Engineer: The target is a DUF4258 domain-containing protein from Brevibacterium, possibly just one domain of it, and the binder is a nanobody.

Target sequence: MQLNITKHARDRFVDRGVTDEDVENAMLHYHTTYPTPKPSVCFEGPGLNGDTLRIWCPPDEAGPEEFTIKSVAWKGVD

Starting nanobody: QVQLVETGGGLVQAGGSLRLSCAASGRTLRNYDMAWFRQAPGTEREFVALINVFGGTQYADSVKGRFVISRDNDKNMAYLQMNSLKSEDTAIYYCGAHYPGGPFDGGKPESYDYWGQGTQVTVSS

Co-folded model of the target and the binder:
Amino acid sequence: MQLNITKHARDRFVDRGVTDEDVENAMLHYHTTYPTPKPSVCFEGPGLNGDTLRIWCPPDEAGPEEFTIKSVAWKGVD
Amino acid sequence: QVQLVETGGGLVQAGGSLRLSCAASGRTLRNYDMAWFRQAPGTEREFVALINVFGGTQYADSVKGRFVISRDNDKNMAYLQMNSLKSEDTAIYYCGAHYPGGPFDGGKPESYDYWGQGTQVTVSS
């Protein structure tokens, strides 16, 4: 699996203290998924510290080799 | 709608190998978590293996090190490579697919939205 992380998503990583390793762990171990209104799919899984990370991907971007990440946010943090 | 069809089952001697295939039609599998379950006569459907949309895998303790789940999204297929087969692996094997939405527990058959018809695996001693 390869992750395509846009500049906007990278800015969110920095702003929200999210590492590539947090995202990779959450994607390999997610416990919740759901569609969202923009259309996207949200994946919720654990970051390296065990906190739940939310990861939004485009609904059509589930290609065999690459995923695009539109945004990330820790669950429960303003 | 997703239709799933399992193939590759059959009779095999203990210690042998089989590769099960799950062909999907109607929708691409790339957005689905895929799993294999099995059911022996008189038992409940038992989790064997799953592969999520990002390639993360989980296995039942009874098959770890012997079975390998994989997927090929270009061919719209999921696979279960079964090695070092034992008589207790005899069962009907079912392929299941889960579309992301709501709480997900991959070890529970209730999490899966679509099922194939099953393919029989018989391991002789």

Where does it sit?

Analyst: Against the target stretch from M27 to T33, which runs from a helix into a strand, and the nearby F43 and F67. Numbering is sequential along each chain, with no antibody scheme. Every structure and outcome here is a computational prediction, not a measurement.

Engineer: The first mutant combines L29I in the binder's CDR1 with P100I and G106L in CDR3. Only P100 has a steady contact, with target T33. How does it fare?

Analyst: It is superior to the start by the score and becomes the current lead. I100 lies against target F43 and F67, L106 forms a backbone hydrogen bond with target H31, and I29 makes no steady contact. Isoleucine plausibly suits those aromatic rings, but the three mutations share the credit.

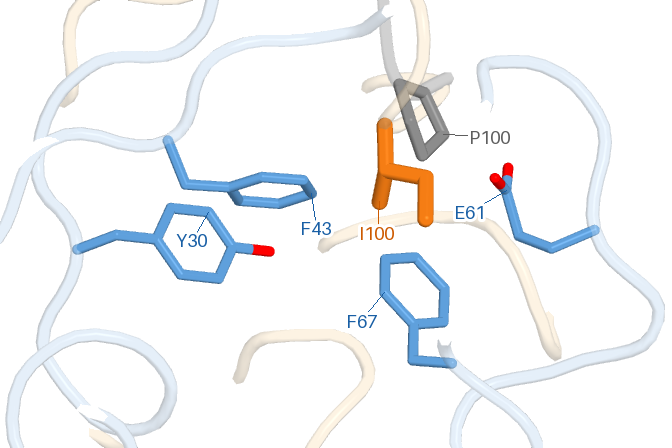
P100I near target Y30, F43, E61 and F67, with the old binder laid onto the new pose; the old side chain is gray, the new orange and the target blue. Each close-up shows one of several predicted models, with close polar atoms joined by dashes; only those that persist from model to model count as bonds in the text.

Engineer: What about D33I with F104Y? In CDR1, D33 hydrogen-bonds to target Y30. F104 covers target Y30 through T33 and bonds backbone to backbone with T33.

Analyst: By the score this is far inferior, and no reliable pose emerges. Isoleucine cannot replace aspartate's hydrogen bond, though the tyrosine could also be responsible.

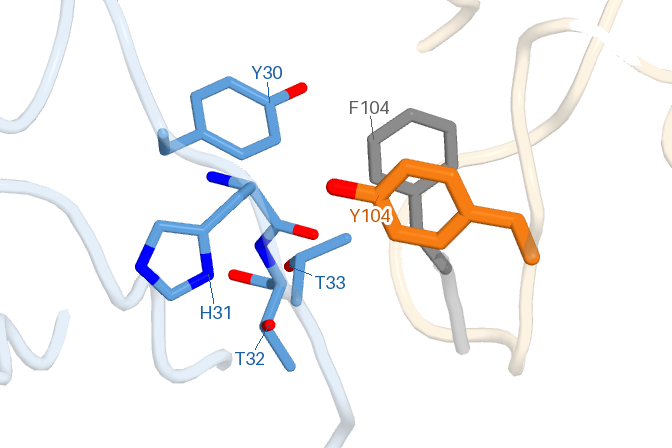
F104Y beside target Y30, H31, T32 and T33.

Engineer: And D33G with F104M, replacing those same contacts with the target's Y30 to T33 stretch?

Analyst: The score is about level, so the current lead stays. G33 loses its contact and M104 reaches only target T32 and T33. The pose shifts, bringing binder V53 onto target Y30 and F43, which may compensate.

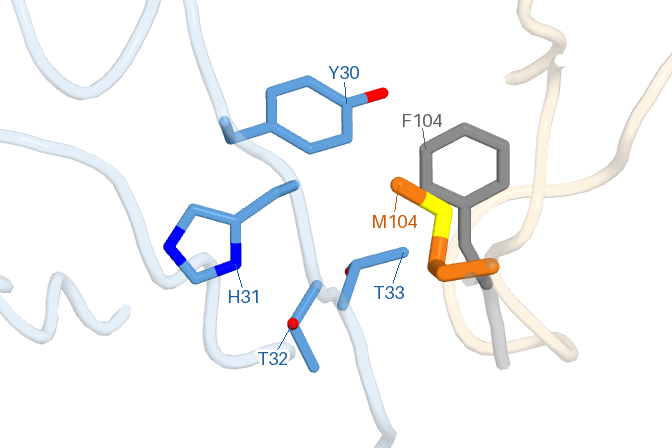
F104M beside target Y30, H31, T32 and T33.

Engineer: Suppose F104W alone replaces the ring lying along that stretch.

Analyst: That is superior by the score and is carried forward. W104 rests on target Y30, H31 and T32 and keeps the backbone bond to T33. It gains no new partner, so I infer that the broader ring covers this surface better.

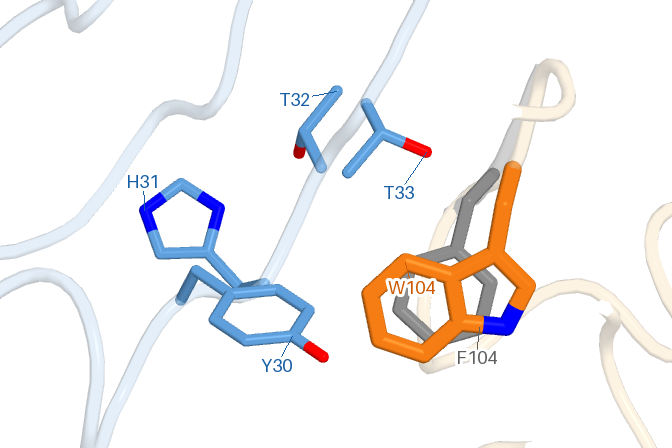
F104W beside target Y30, H31, T32 and T33.

Engineer: In CDR2, N52 hydrogen-bonds to the backbone of target M27 and L28 and touches Y30, while T57 grazes target L28 and H29. What do N52S and T57I do?

Analyst: They leave the mutant inferior by the score. S52 keeps the L28 bond and Y30 contact but loses M27, and I57 only brushes H29. Serine may be too short to bridge both backbone groups, though T57I could contribute.

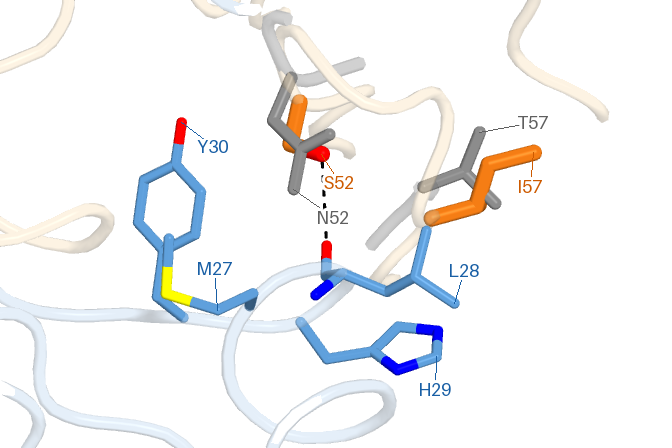
N52S and T57I near target M27, L28, H29 and Y30.

Engineer: How about N31R with D33Y in CDR1? N31 skims target G63 and P64, and D33 bonds to target Y30.

Analyst: Far inferior by the score, without a dependable pose. Both replacements are much larger, so crowding is possible.

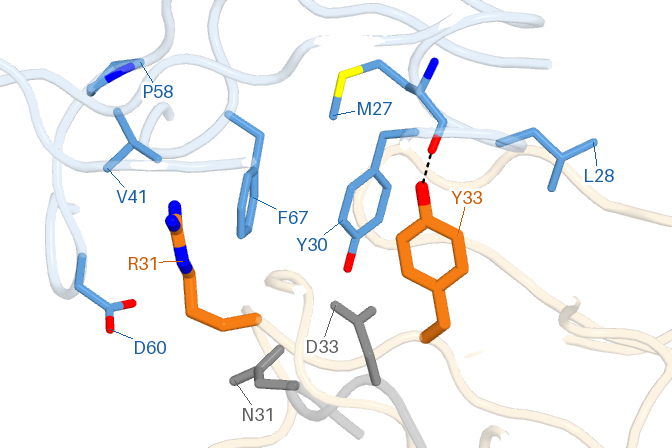
N31R and D33Y with target M27, L28, Y30, V41, P58, D60 and F67.

Engineer: Take G56N with I100R. G56 in CDR2 lightly touches target L28, and I100 now rests against target F43 and A62.

Analyst: The score puts it far below the current lead, and its placement is uncertain. Arginine may bring an unwelcome charge to a hydrophobic patch, or position 56 may need glycine's flexibility.

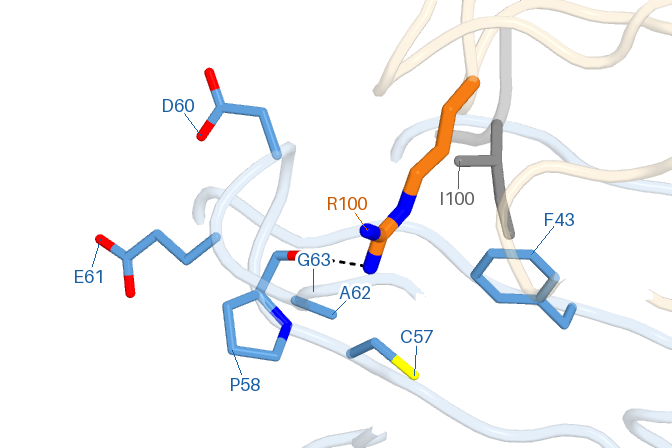
I100R with target F43, C57, P58 and D60 through G63.

Engineer: What if N52Y alone replaces the asparagine bonded to target M27 and L28?

Analyst: That mutant is far inferior by the score and has no trustworthy pose. Together with the serine result, it suggests this spot suits a compact amide that reaches both backbone groups.

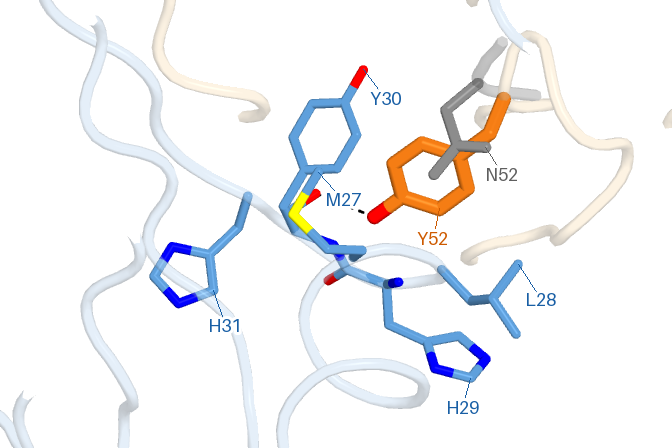
N52Y beside target M27 through H31.

Engineer: And H98S in CDR3? The histidine only grazes target T33.

Analyst: By the score it is far inferior, with no convincing placement. So slight a contact doesn't explain that. H98 may support the shape of CDR3.

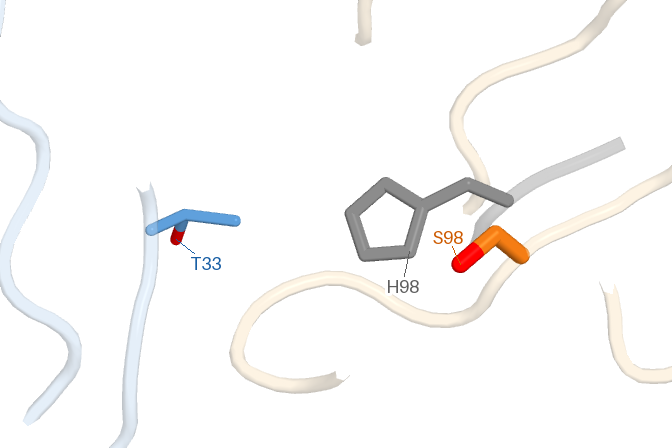
H98S near target T33.

Engineer: Consider D33Y with I100W, where D33 bonds to target Y30 and I100 touches target F43 and A62.

Analyst: The pair is far inferior by the score, and the prediction finds no settled pose. Either ring might be too bulky, but D33Y also appears in another mutant that loses its pose, making it a suspect.

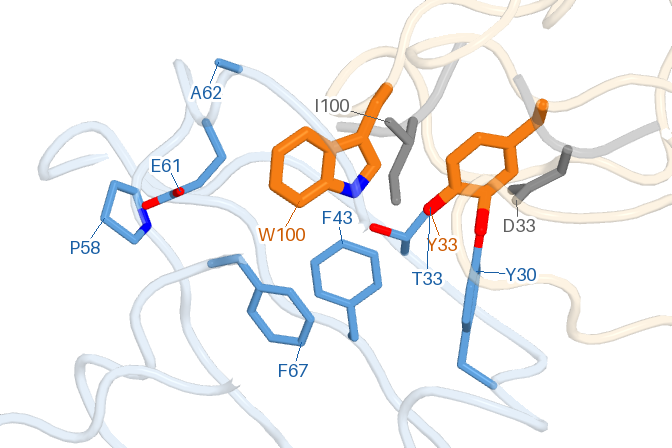
I100W and D33Y with target Y30, T33, F43, P58, E61, A62 and F67.

Engineer: Then Q58N with D105T? Q58 in CDR2 touches target H29 and hydrogen-bonds to the H29 and Y30 backbone. D105 in CDR3 brushes target H31 and T32.

Analyst: Superior by the score, this becomes the current lead. N58 keeps the H29 contact without those bonds in this model, and T105 remains peripheral. The contacts don't account for the gain.

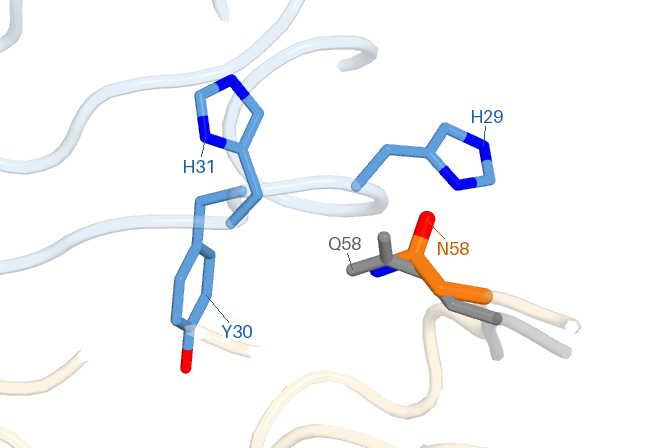
Q58N beside target H29, Y30 and H31.

Engineer: F54 in CDR2 nestles among target M1, M27, Y30, P64 and F67, and G56 grazes target L28. What comes of F54I with G56V?

Analyst: An inferior mutant by the score. I54 reaches only target L28 and F67. V56 meets target L28 and H29, but binder N52 and T57 lose bonds to target M27 and H29. Isoleucine probably fills the hollow less fully, and valine may displace the loop.

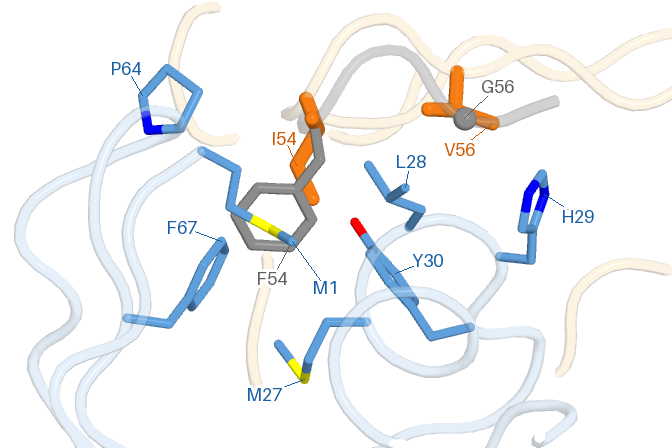
F54I and G56V with target M1, M27 through Y30, P64 and F67.

Engineer: What of T28S in CDR1 and Y99L in CDR3? Neither old residue steadily touches the target.

Analyst: The mutant is superior by the score, and both mutations join the current lead. The new residues make no steady contact either, so any effect is presumably indirect, perhaps through loop shape.

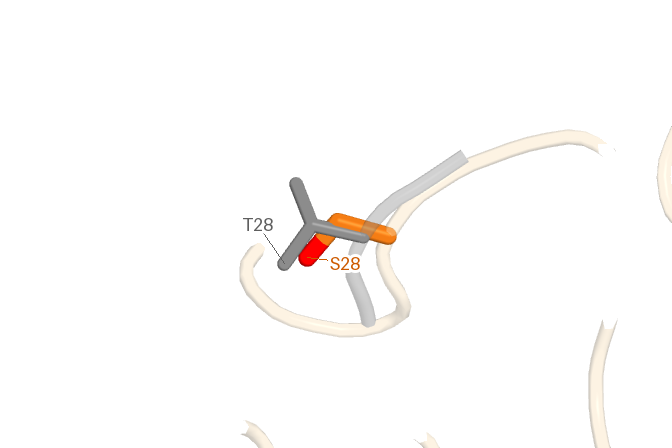
T28S, with no target residue close enough to draw.

Engineer: How do D33S and G102S fare? D33 bonds to and leans on target Y30, and the backbone of G102 in CDR3 bonds to target T33.

Analyst: The score rates them far inferior. S33 keeps only the hydrogen bond, S102 loses its own, and binder T57 loses a backbone bond to target L28. Since position 33 tolerates glycine in an earlier mutant, I suspect G102S distorts CDR3, but it isn't isolated.

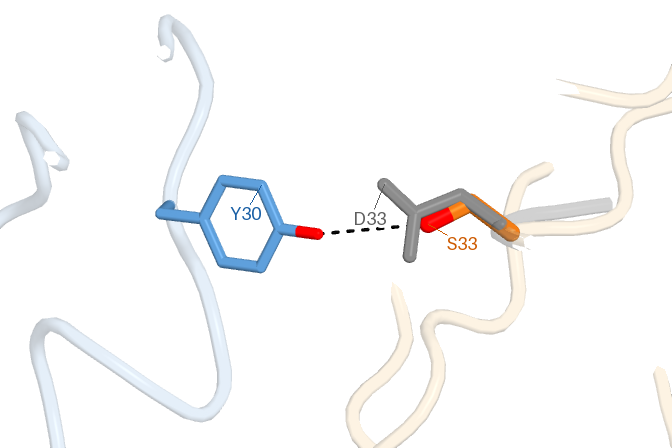
D33S beside target Y30.

Engineer: And T105I alone, where threonine skims target H31 and T32?

Analyst: It is inferior by the score. I105 skims the same residues and binder R30 gains contact with target P64, so contacts offer no explanation. A larger hydrophobic group may be unhelpful at this edge.

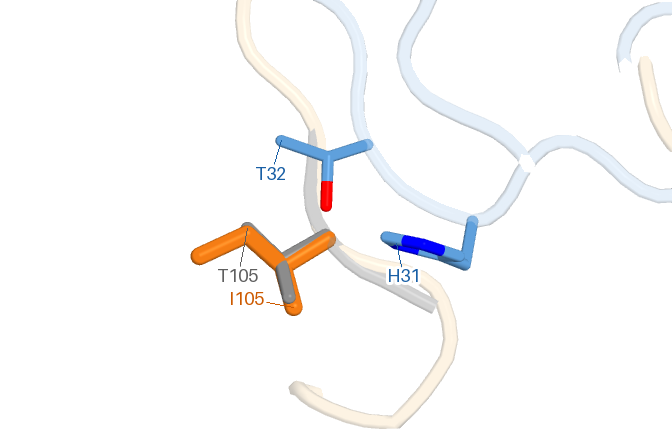
T105I near target H31 and T32.

Engineer: What about F54V with W104Q? F54 touches target M1, M27, Y30, G63, P64 and F67, and W104 spans target Y30 through T33.

Analyst: By the score, far inferior. V54 keeps M1, M27 and F67 and adds L28, but loses the rest. Q104 only brushes the strand, without its backbone bond. Binder R30 also loses a salt bridge to target E65. Removing both rings probably sacrifices too much buried surface.

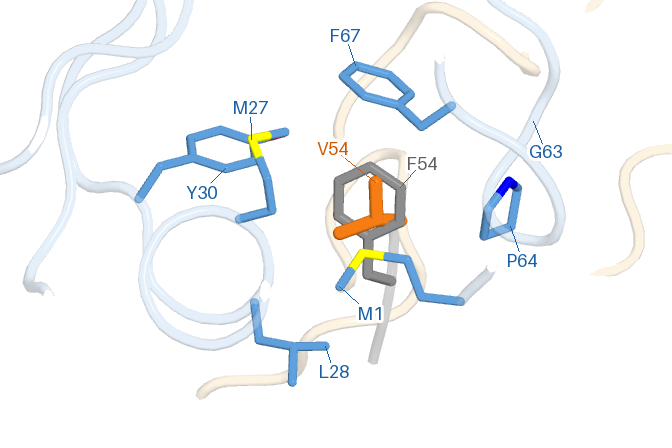
F54V with target M1, M27, L28, Y30, G63, P64 and F67.

Engineer: Take N58L, P103R and W104I. N58 touches target H29 and now bonds to the Y30 backbone, P103 rests on target P35, and W104 covers target Y30 through T33.

Analyst: This is far inferior by the score. L58 has no steady contact, R103 grazes target T32 and T33, and I104 merely brushes target H31. Three contact points loosen together, so none takes the blame alone.

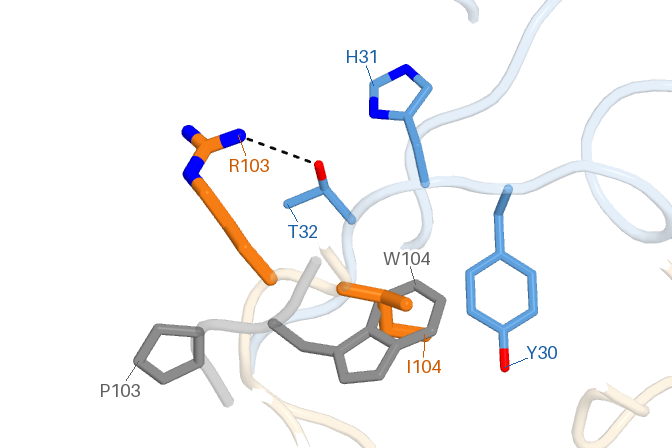
W104I and P103R near target Y30, H31 and T32, with the old binder laid onto the new pose.

Engineer: Which design is best overall?

Analyst: The one carrying T28S, L29I, Q58N, Y99L, P100I, F104W, D105T and G106L. It is far superior to the start by the score, with a confidently predicted interface.

Final nanobody: QVQLVETGGGLVQAGGSLRLSCAASGRSIRNYDMAWFRQAPGTEREFVALINVFGGTNYADSVKGRFVISRDNDKNMAYLQMNSLKSEDTAIYYCGAHLIGGPWTLGKPESYDYWGQGTQVTVSS

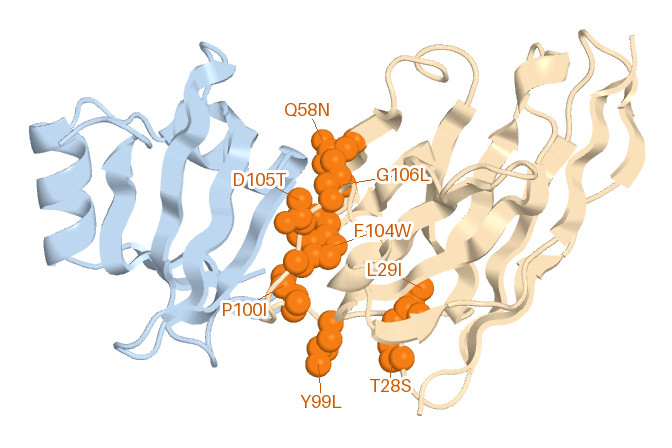
The whole final complex, target pale blue and binder pale orange, with side chains that differ from the start as orange spheres.

Engineer: So what does this target want from a binder?

Analyst: The predictions favor two aromatic anchors flanking target Y30: binder F54 among target M1, M27, P64 and F67, and binder W104 along the target strand. They also favor a moderately sized hydrophobic residue, binder I100, against target F43.

Polar contacts hold the rest. Binder N52, T57 and N58 bond to the target backbone from M27 to Y30, while binder G102, W104 and L106 use their backbones to engage target T33 and H31. Binder D33 bonds to target Y30, and binder R30 pairs with target E65.

The predictions argue for keeping binder H98, and against tyrosine at binder position 52 or isoleucine at 105. Less certainly, since these come only in combinations, they disfavor bulk at 33, arginine or tryptophan at 100, shrinking the aromatic anchors, and replacing the glycines at 56 and 102.